Designing a minibinder for a halobacterial response regulator

How does a small helical protein cover a surface where aromatic rings lie close to charged side chains? Burying hydrophobic groups is generally rewarding, but every polar group stripped of water needs a new partner. The target here is a response regulator receiver protein from Halobacteria.

Target sequence: MTETPHTQPEPARILLVEDNPGDVRLTKEAFKQGRIENDLYVVSDGTEALEFLSKHGEYADVPRPDLILLDLNLPGKDGEDVLEDLKADPKLQSIPVIVLTSSRAEEDIARSYELHANAYLTKPVDPDEFIETVRAFEKFWFSVVRLPPEVDPQ

Starting 92-residue minibinder: MTEAERRRRSIAEEVARHMSPSQMKDIILLGNEYLWQRRADFLTPEDRRQLEEIKRIVENTPLTSEELVEYTIKFLEVADAANRREAERLRQ

Predicted starting complex, target first:
């Protein structure tokens, strides 16, 4: 898509672990509106997340994600258990994990437990605010992982 | 102010509008780790000192949102330079 011969790697691969259909939709919309090419994969529970990450079963052909967005409030296998399993596995522990929380109070509690997440984001009640938060993170993160496509010779 | 400087400030200010100081610290430290892991060959000795200093301060100092904007900008300057050096190497 761009004419610039820069480090323009393959689309960023993002795994979203989230069972709330509204939050899934908003996250998809936020990344669709972003400037950075990405492939967003969605799983709805912790067991499915670990099958995806281990490329087991129906996920034999999925790529390794560059980033995981993990909601701690999952049905079945708890998000905390997923995070523990990720950080215990040498093949997976280097994938950055951002924990999604439903409130600032929940974020403070999650931080106090030292769950070994790389970052925490609170999902605001306002859907537009959630989209803007995800887009702000996207702008920062993709600026770090590659040079932006726009020309900046100065 | 250059276009690159405006872009970095715009990113840092947008982050500050939507993230708490704790969240801003998180993403600076995440980016810092990424550069060490994936851009080590493109960090000058001065870049490395700056990344170490940023990490030390961000981890150990209570910082306001405004101060964190400035540390985000300093971090992005290092990231941009490392990425530019990588891009130049790939063209050759």

All structures and binding outcomes here are computed predictions, not measurements. Each design is made from the baseline, the best design so far, and compared with it. Substituted residues belong to the binder; the residues they contact belong to the target.

1. Q: In the first helix, V15 grazes A136 and F140. In the second, I27 rests on F137 and F140, and in the fourth, N83 hydrogen-bonds to the S143 and V144 backbone. What should V15I, I27V and N83Q do to target engagement?

A: Probably nothing, so the baseline stays. I15 fits closer, V27 keeps both rings, and Q83 adds a backbone bond to R146. These conservative substitutions seem to preserve each role.

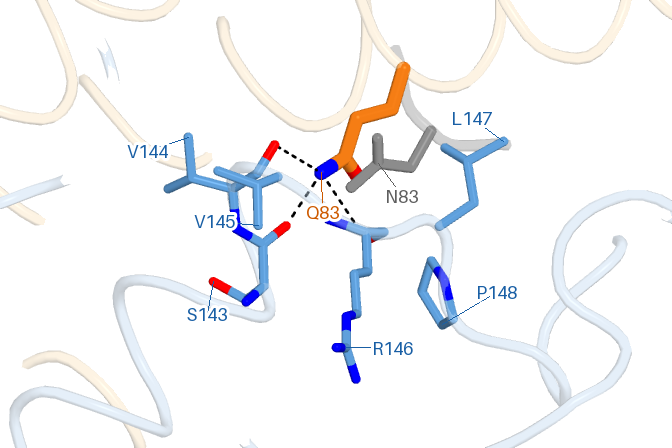
N83Q beside target residues S143 to P148, with the old side chain gray, the new one orange and the target blue. Dashes in these pictures mark polar contacts in a single prediction; the text goes by what most predictions agree on, which may be fewer bonds.

2. Q: H18 touches E132 and A136, L30 nestles among P96, N118, F137 and W141, and L76 meets F140. Is the H18K, L30F, L76P variant predicted to bind more or less avidly?

A: Far less avidly, with no reliable placement on the target. Proline may break the fourth helix, or phenylalanine may crowd its niche, but neither is isolated.

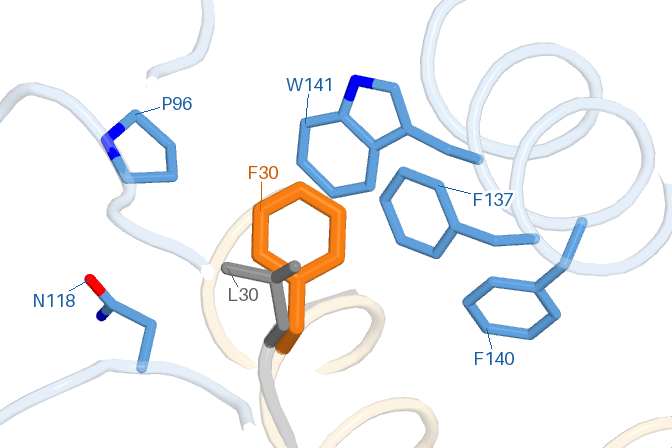
L30F overlaid on the baseline pose, near target P96, N118, F137 and W141.

3. Q: Q23 hydrogen-bonds to E107 and touches L121, while I27 and L30 share F137. Suppose we swap in Q23P, I27Q and L30V. Is that an upgrade?

A: No, a large predicted downgrade, and no convincing complex forms. Losing a hydrogen bond and hydrophobic bulk along the same helix may be too much.

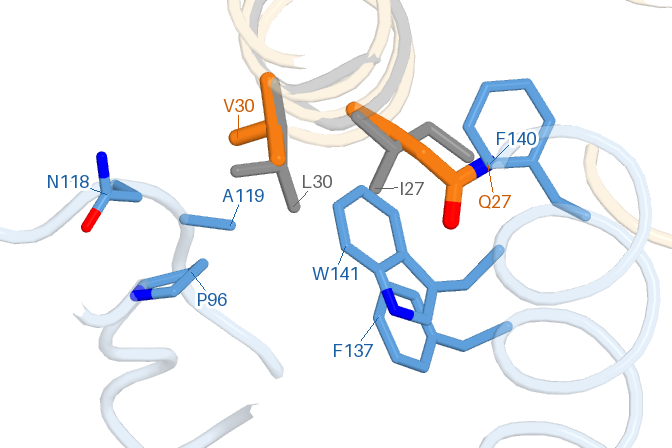
L30V and I27Q overlaid on the baseline pose, near target F137, F140 and W141.

4. Q: E3 sits near the like-charged E150, and I28 brushes F140. D26 forms a salt bridge with R111 and a hydrogen bond to the Y120 backbone. Would E3F, D26L and I28V give a better binder?

A: No, a worse one is predicted. F3 reaches V151 and D152, and V28 changes little. L26 touches A119 but can make neither polar link, the likeliest cost.

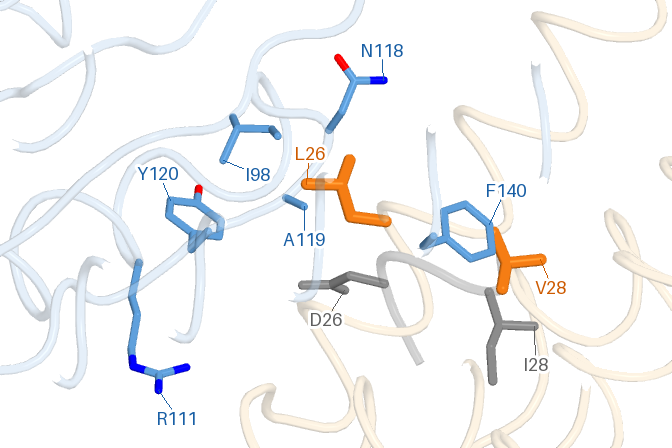
D26L and I28V with target R111, A119, Y120 and F140.

5. Q: Q23 bonds to E107, N83 bonds to the target backbone, and R91 has no lasting contact. What's the verdict on Q23R, N83S and R91I?

A: Unfavourable, with weaker predicted binding. R23 bonds to T122 but approaches the positive R104, S83 loses the backbone bonds, and I91 stays unengaged. Repulsion or the lost bonds could be responsible.

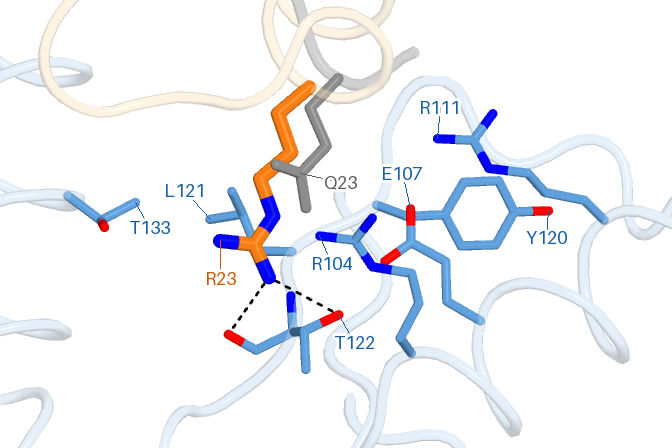
Q23R with target R104, E107 and T122.

6. Q: R7 bonds to S143, touches P148 and pairs with E150, while I28 skims F140. Are R7E and I28L favourable for binding?

A: Neutral in the prediction, so the baseline stands. The pose shifts, E7 loses steady contact, and L28 still only skims F140. The arginine's links appear dispensable.

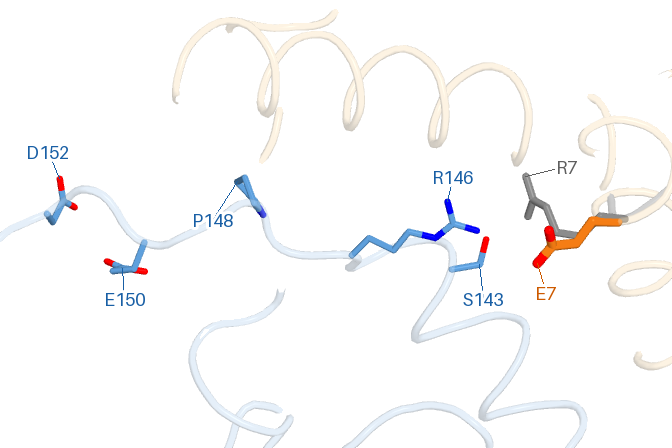
R7E near target S143, P148 and E150.

7. Q: H18 lies against E132 and A136, S22 just reaches R111, and F75 covers F140 and V144. What should H18Y, S22Q and F75L do to engagement?

A: Probably strengthen it, and this becomes the baseline. Y18 meets E132 and T133, Q22 leans on R111, and L75 keeps F140, while binder L35 and A79 take up V144. Better packing is plausible, though no single substitution can be credited.

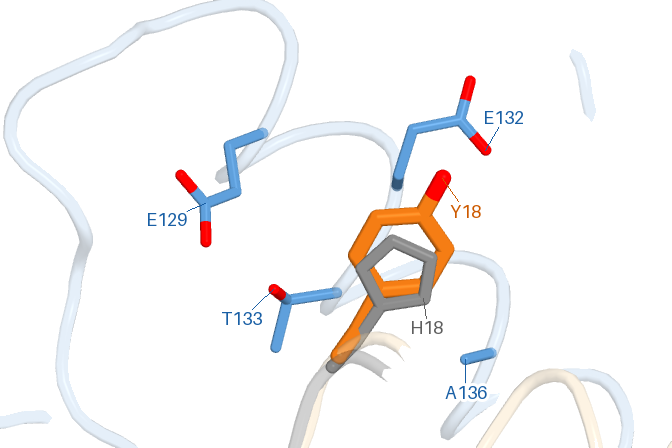
H18Y with target E132, T133 and A136.

8. Q: R7 contacts S143 and P148, and M19, in the loop after the first helix, lies on L121 and F137. Is the R7N, M19D variant expected to bind more or less avidly?

A: Far less avidly, with no dependable pose. Since design 6 tolerates losing R7, suspicion falls on aspartate 19, a charge facing hydrophobic residues.

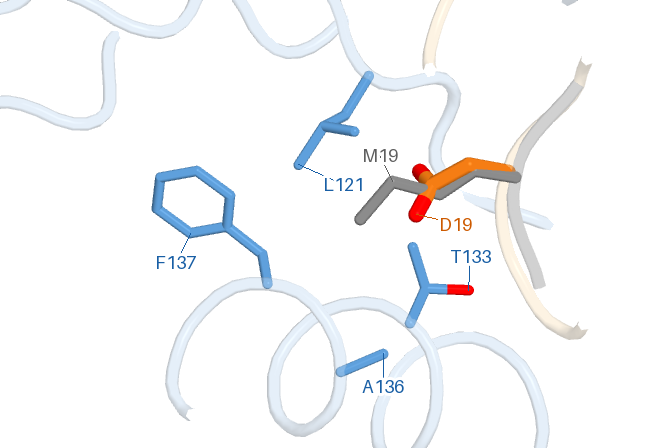
M19D overlaid on the baseline pose, near target L121 and F137.

9. Q: Q23 bonds to E107, and I27 rests on F137 and F140. Suppose we swap in Q23R and I27T. Is that an upgrade?

A: No, a large predicted downgrade. R23 gains a salt bridge with E107 and bonds to Y120 and T122, but binder M19 leaves L121. T27 still meets both rings, where its hydroxyl may be costly to bury.

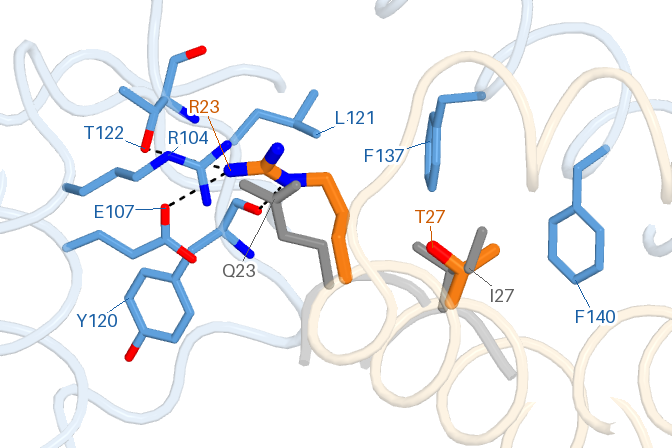
Q23R and I27T with target E107, T122, F137 and F140.

10. Q: Q23 bonds to E107, and N83 to the V144 and R146 backbone. Would Q23Y and N83R give a better binder?

A: No, a much worse one is predicted. Y23 bonds to E107 and T122, R83 adds a backbone bond to S143, and first-helix contacts rearrange around A136. The contacts do not readily explain the drop.

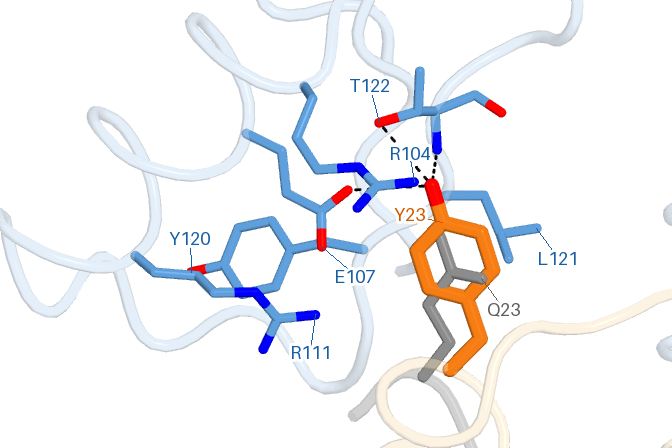
Q23Y with target E107, Y120, L121 and T122.

11. Q: L30 occupies the niche beside F137 and W141, and T72 touches F140. What's the verdict on L30D and T72V?

A: Strongly unfavourable for predicted binding. V72 keeps F140. D30 bonds to N118 but loses P96 and F137, and other binder contacts slip too. A carboxylate probably suits this greasy niche poorly.

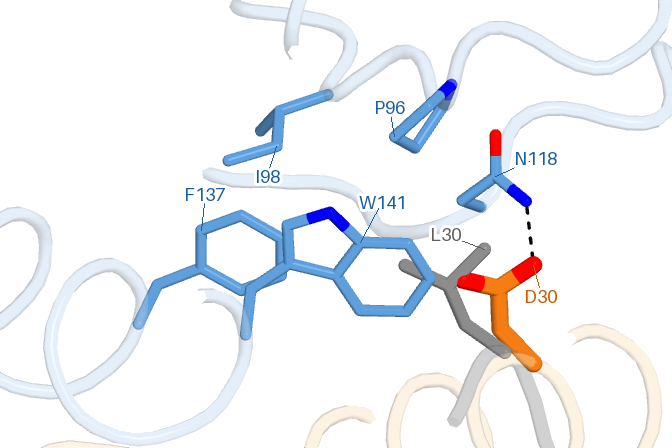
L30D with target P96, N118, F137 and W141.

12. Q: D26 links to R111 and the Y120 backbone, and I27 contacts F137 and F140. Are D26L and I27M favourable?

A: No, the prediction is very unfavourable. M27 keeps both rings, but L26 trades its polar links for contact with Y113. As in design 4, the missing aspartate is the likely cause.

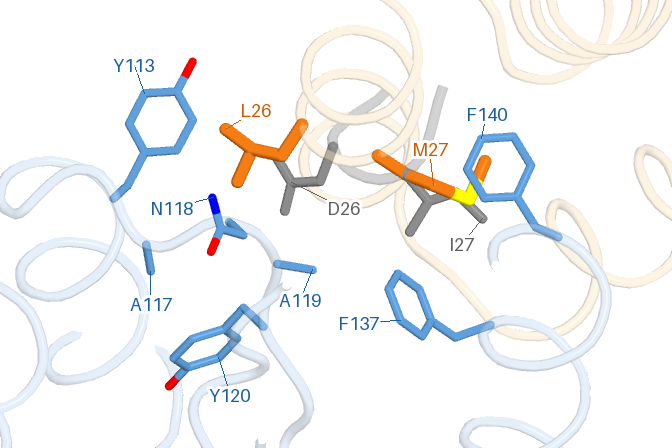
D26L and I27M with target Y113, Y120, F137 and F140.

13. Q: R7 touches S143 and P148, N83 bonds to the target backbone, and L90 has no regular partner. What should R7M, N83S and L90R do to engagement?

A: Probably leave it unchanged, so the baseline stays. M7 disengages, S83 keeps only L147, and R90 reaches T7 and L147. The asparagine's bonds seem replaceable, which points toward Q23R in design 5.

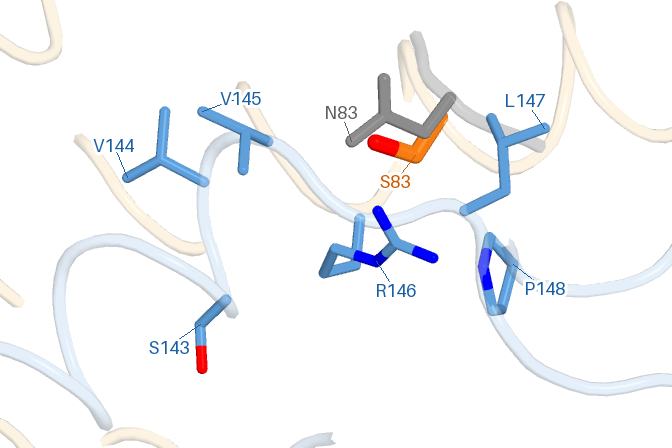
N83S beside target residues S143 to P148.

14. Q: D26 pairs with R111 and bonds to Y120, while G31 lies just within reach of W141 and V144. Is the D26Y, G31N variant predicted to bind more or less avidly?

A: Far less avidly, and its placement is uncertain. Tyrosine cannot form the salt bridge, and asparagine may not fit where glycine does.

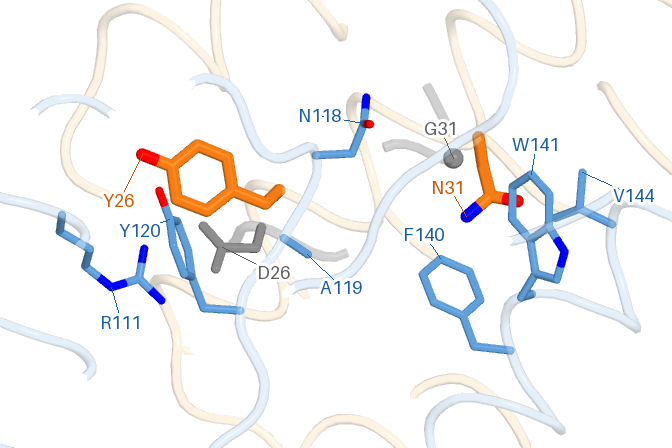
D26Y and G31N near target R111, Y120, W141 and V144.

15. Q: R7 contacts S143 and P148, E14 pairs with K139 near the like-charged E132, and R84 grazes L147. Suppose we swap in R7M, E14W and R84S. Is that an upgrade?

A: No, more of a wash in the prediction, and the baseline stays. M7 disengages and S84 brushes R146. W14 bonds to E132 and spreads over R135, A136 and K139, perhaps offsetting the lost salt bridge.

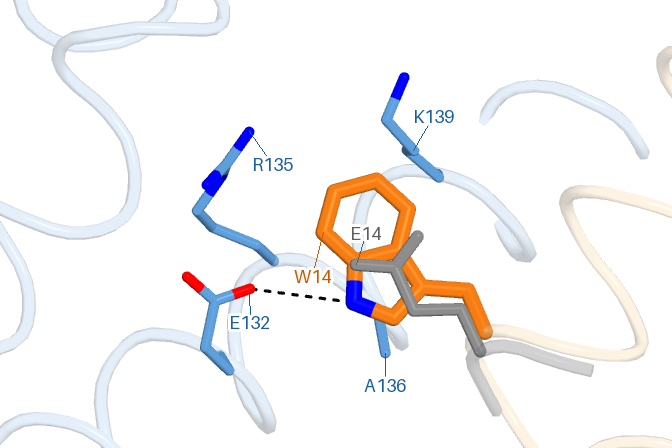
E14W with target E132, R135, A136 and K139.

16. Q: Q23 bonds to E107, and L30 sits among P96, N118, F137 and W141. Would Q23E and L30M give a better binder?

A: Yes, a much better one is predicted, and it becomes the baseline. E23 forms a salt bridge with R104 and bonds to the T122 backbone, despite the nearby acidic E107. M30 exchanges P96 for I98. Charge pairing and methionine's flexible reach may both contribute.

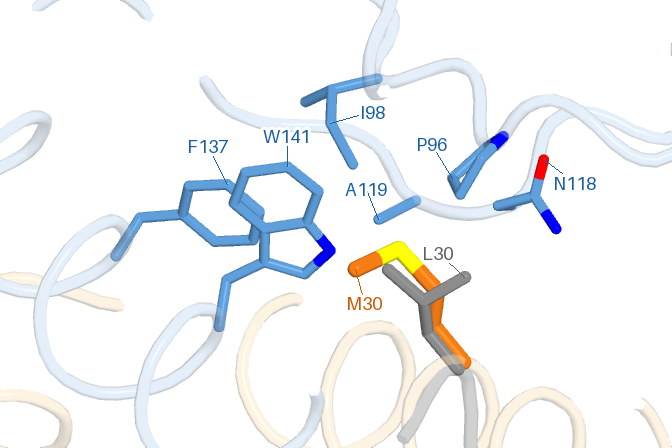
L30M with target P96, I98, F137 and W141.

17. Q: I27 rests on F137 and F140, and E33 grazes N118. What's the verdict on I27T and E33Y?

A: Unfavourable, with much weaker predicted binding. Y33 still only grazes N118, T27 loses F137, and binder E23 parts from R104. With design 9, this suggests threonine is too polar here.

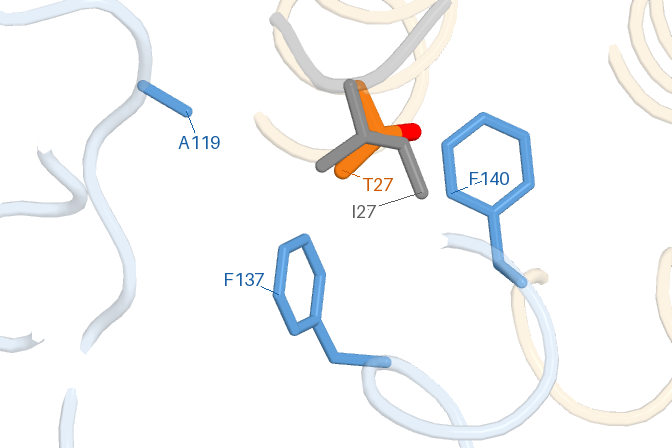
I27T with target A119, F137 and F140.

18. Q: D26 holds R111 and the Y120 backbone, beside I27 on the two phenylalanines. Are D26A and I27V favourable?

A: No, the prediction is very unfavourable. V27 keeps both rings, but A26 retains only A119, and binder S20 and E23 both lose R104. Design 1 tolerates I27V, so D26A is the likelier cause.

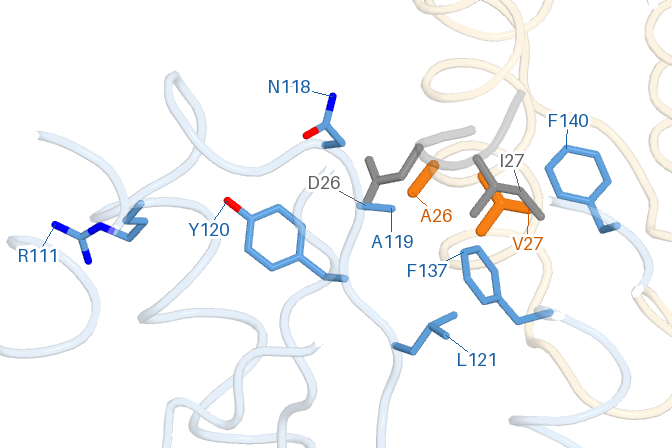
D26A and I27V with target R111, Y120, F137 and F140.

The best overall is design 16, which carries H18Y, S22Q, F75L, Q23E and L30M. It is predicted to bind far better than the start, through a confidently modelled interface.

Final sequence: MTEAERRRRSIAEEVARYMSPQEMKDIILMGNEYLWQRRADFLTPEDRRQLEEIKRIVENTPLTSEELVEYTIKLLEVADAANRREAERLRQ

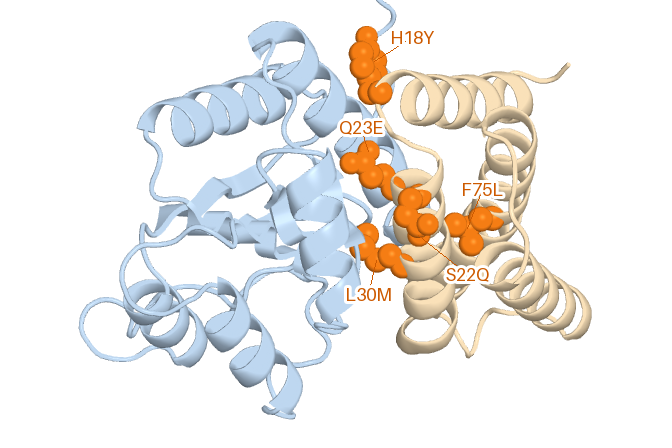
The final complex, with the target pale blue, the binder pale orange and the side chains that differ from the start as orange spheres.

What does this target want? The predictions favour hydrophobic cover for its L121, F137, F140 and W141, supplied by binder M19, I27 and M30, with L75 and L76 alongside. Beside that patch they favour acids: binder D26 for target R111 and the Y120 backbone, and E23 for R104 and the T122 backbone. Binder Y18 and Q22 accompany a predicted gain, while positions 7, 14 and 83 appear more forgiving.

The predictions argue against replacing D26, putting charged or polar side chains at binder positions 19, 27 and 30, or placing arginine or tyrosine at 23. Because every design combines substitutions, these preferences remain inferences.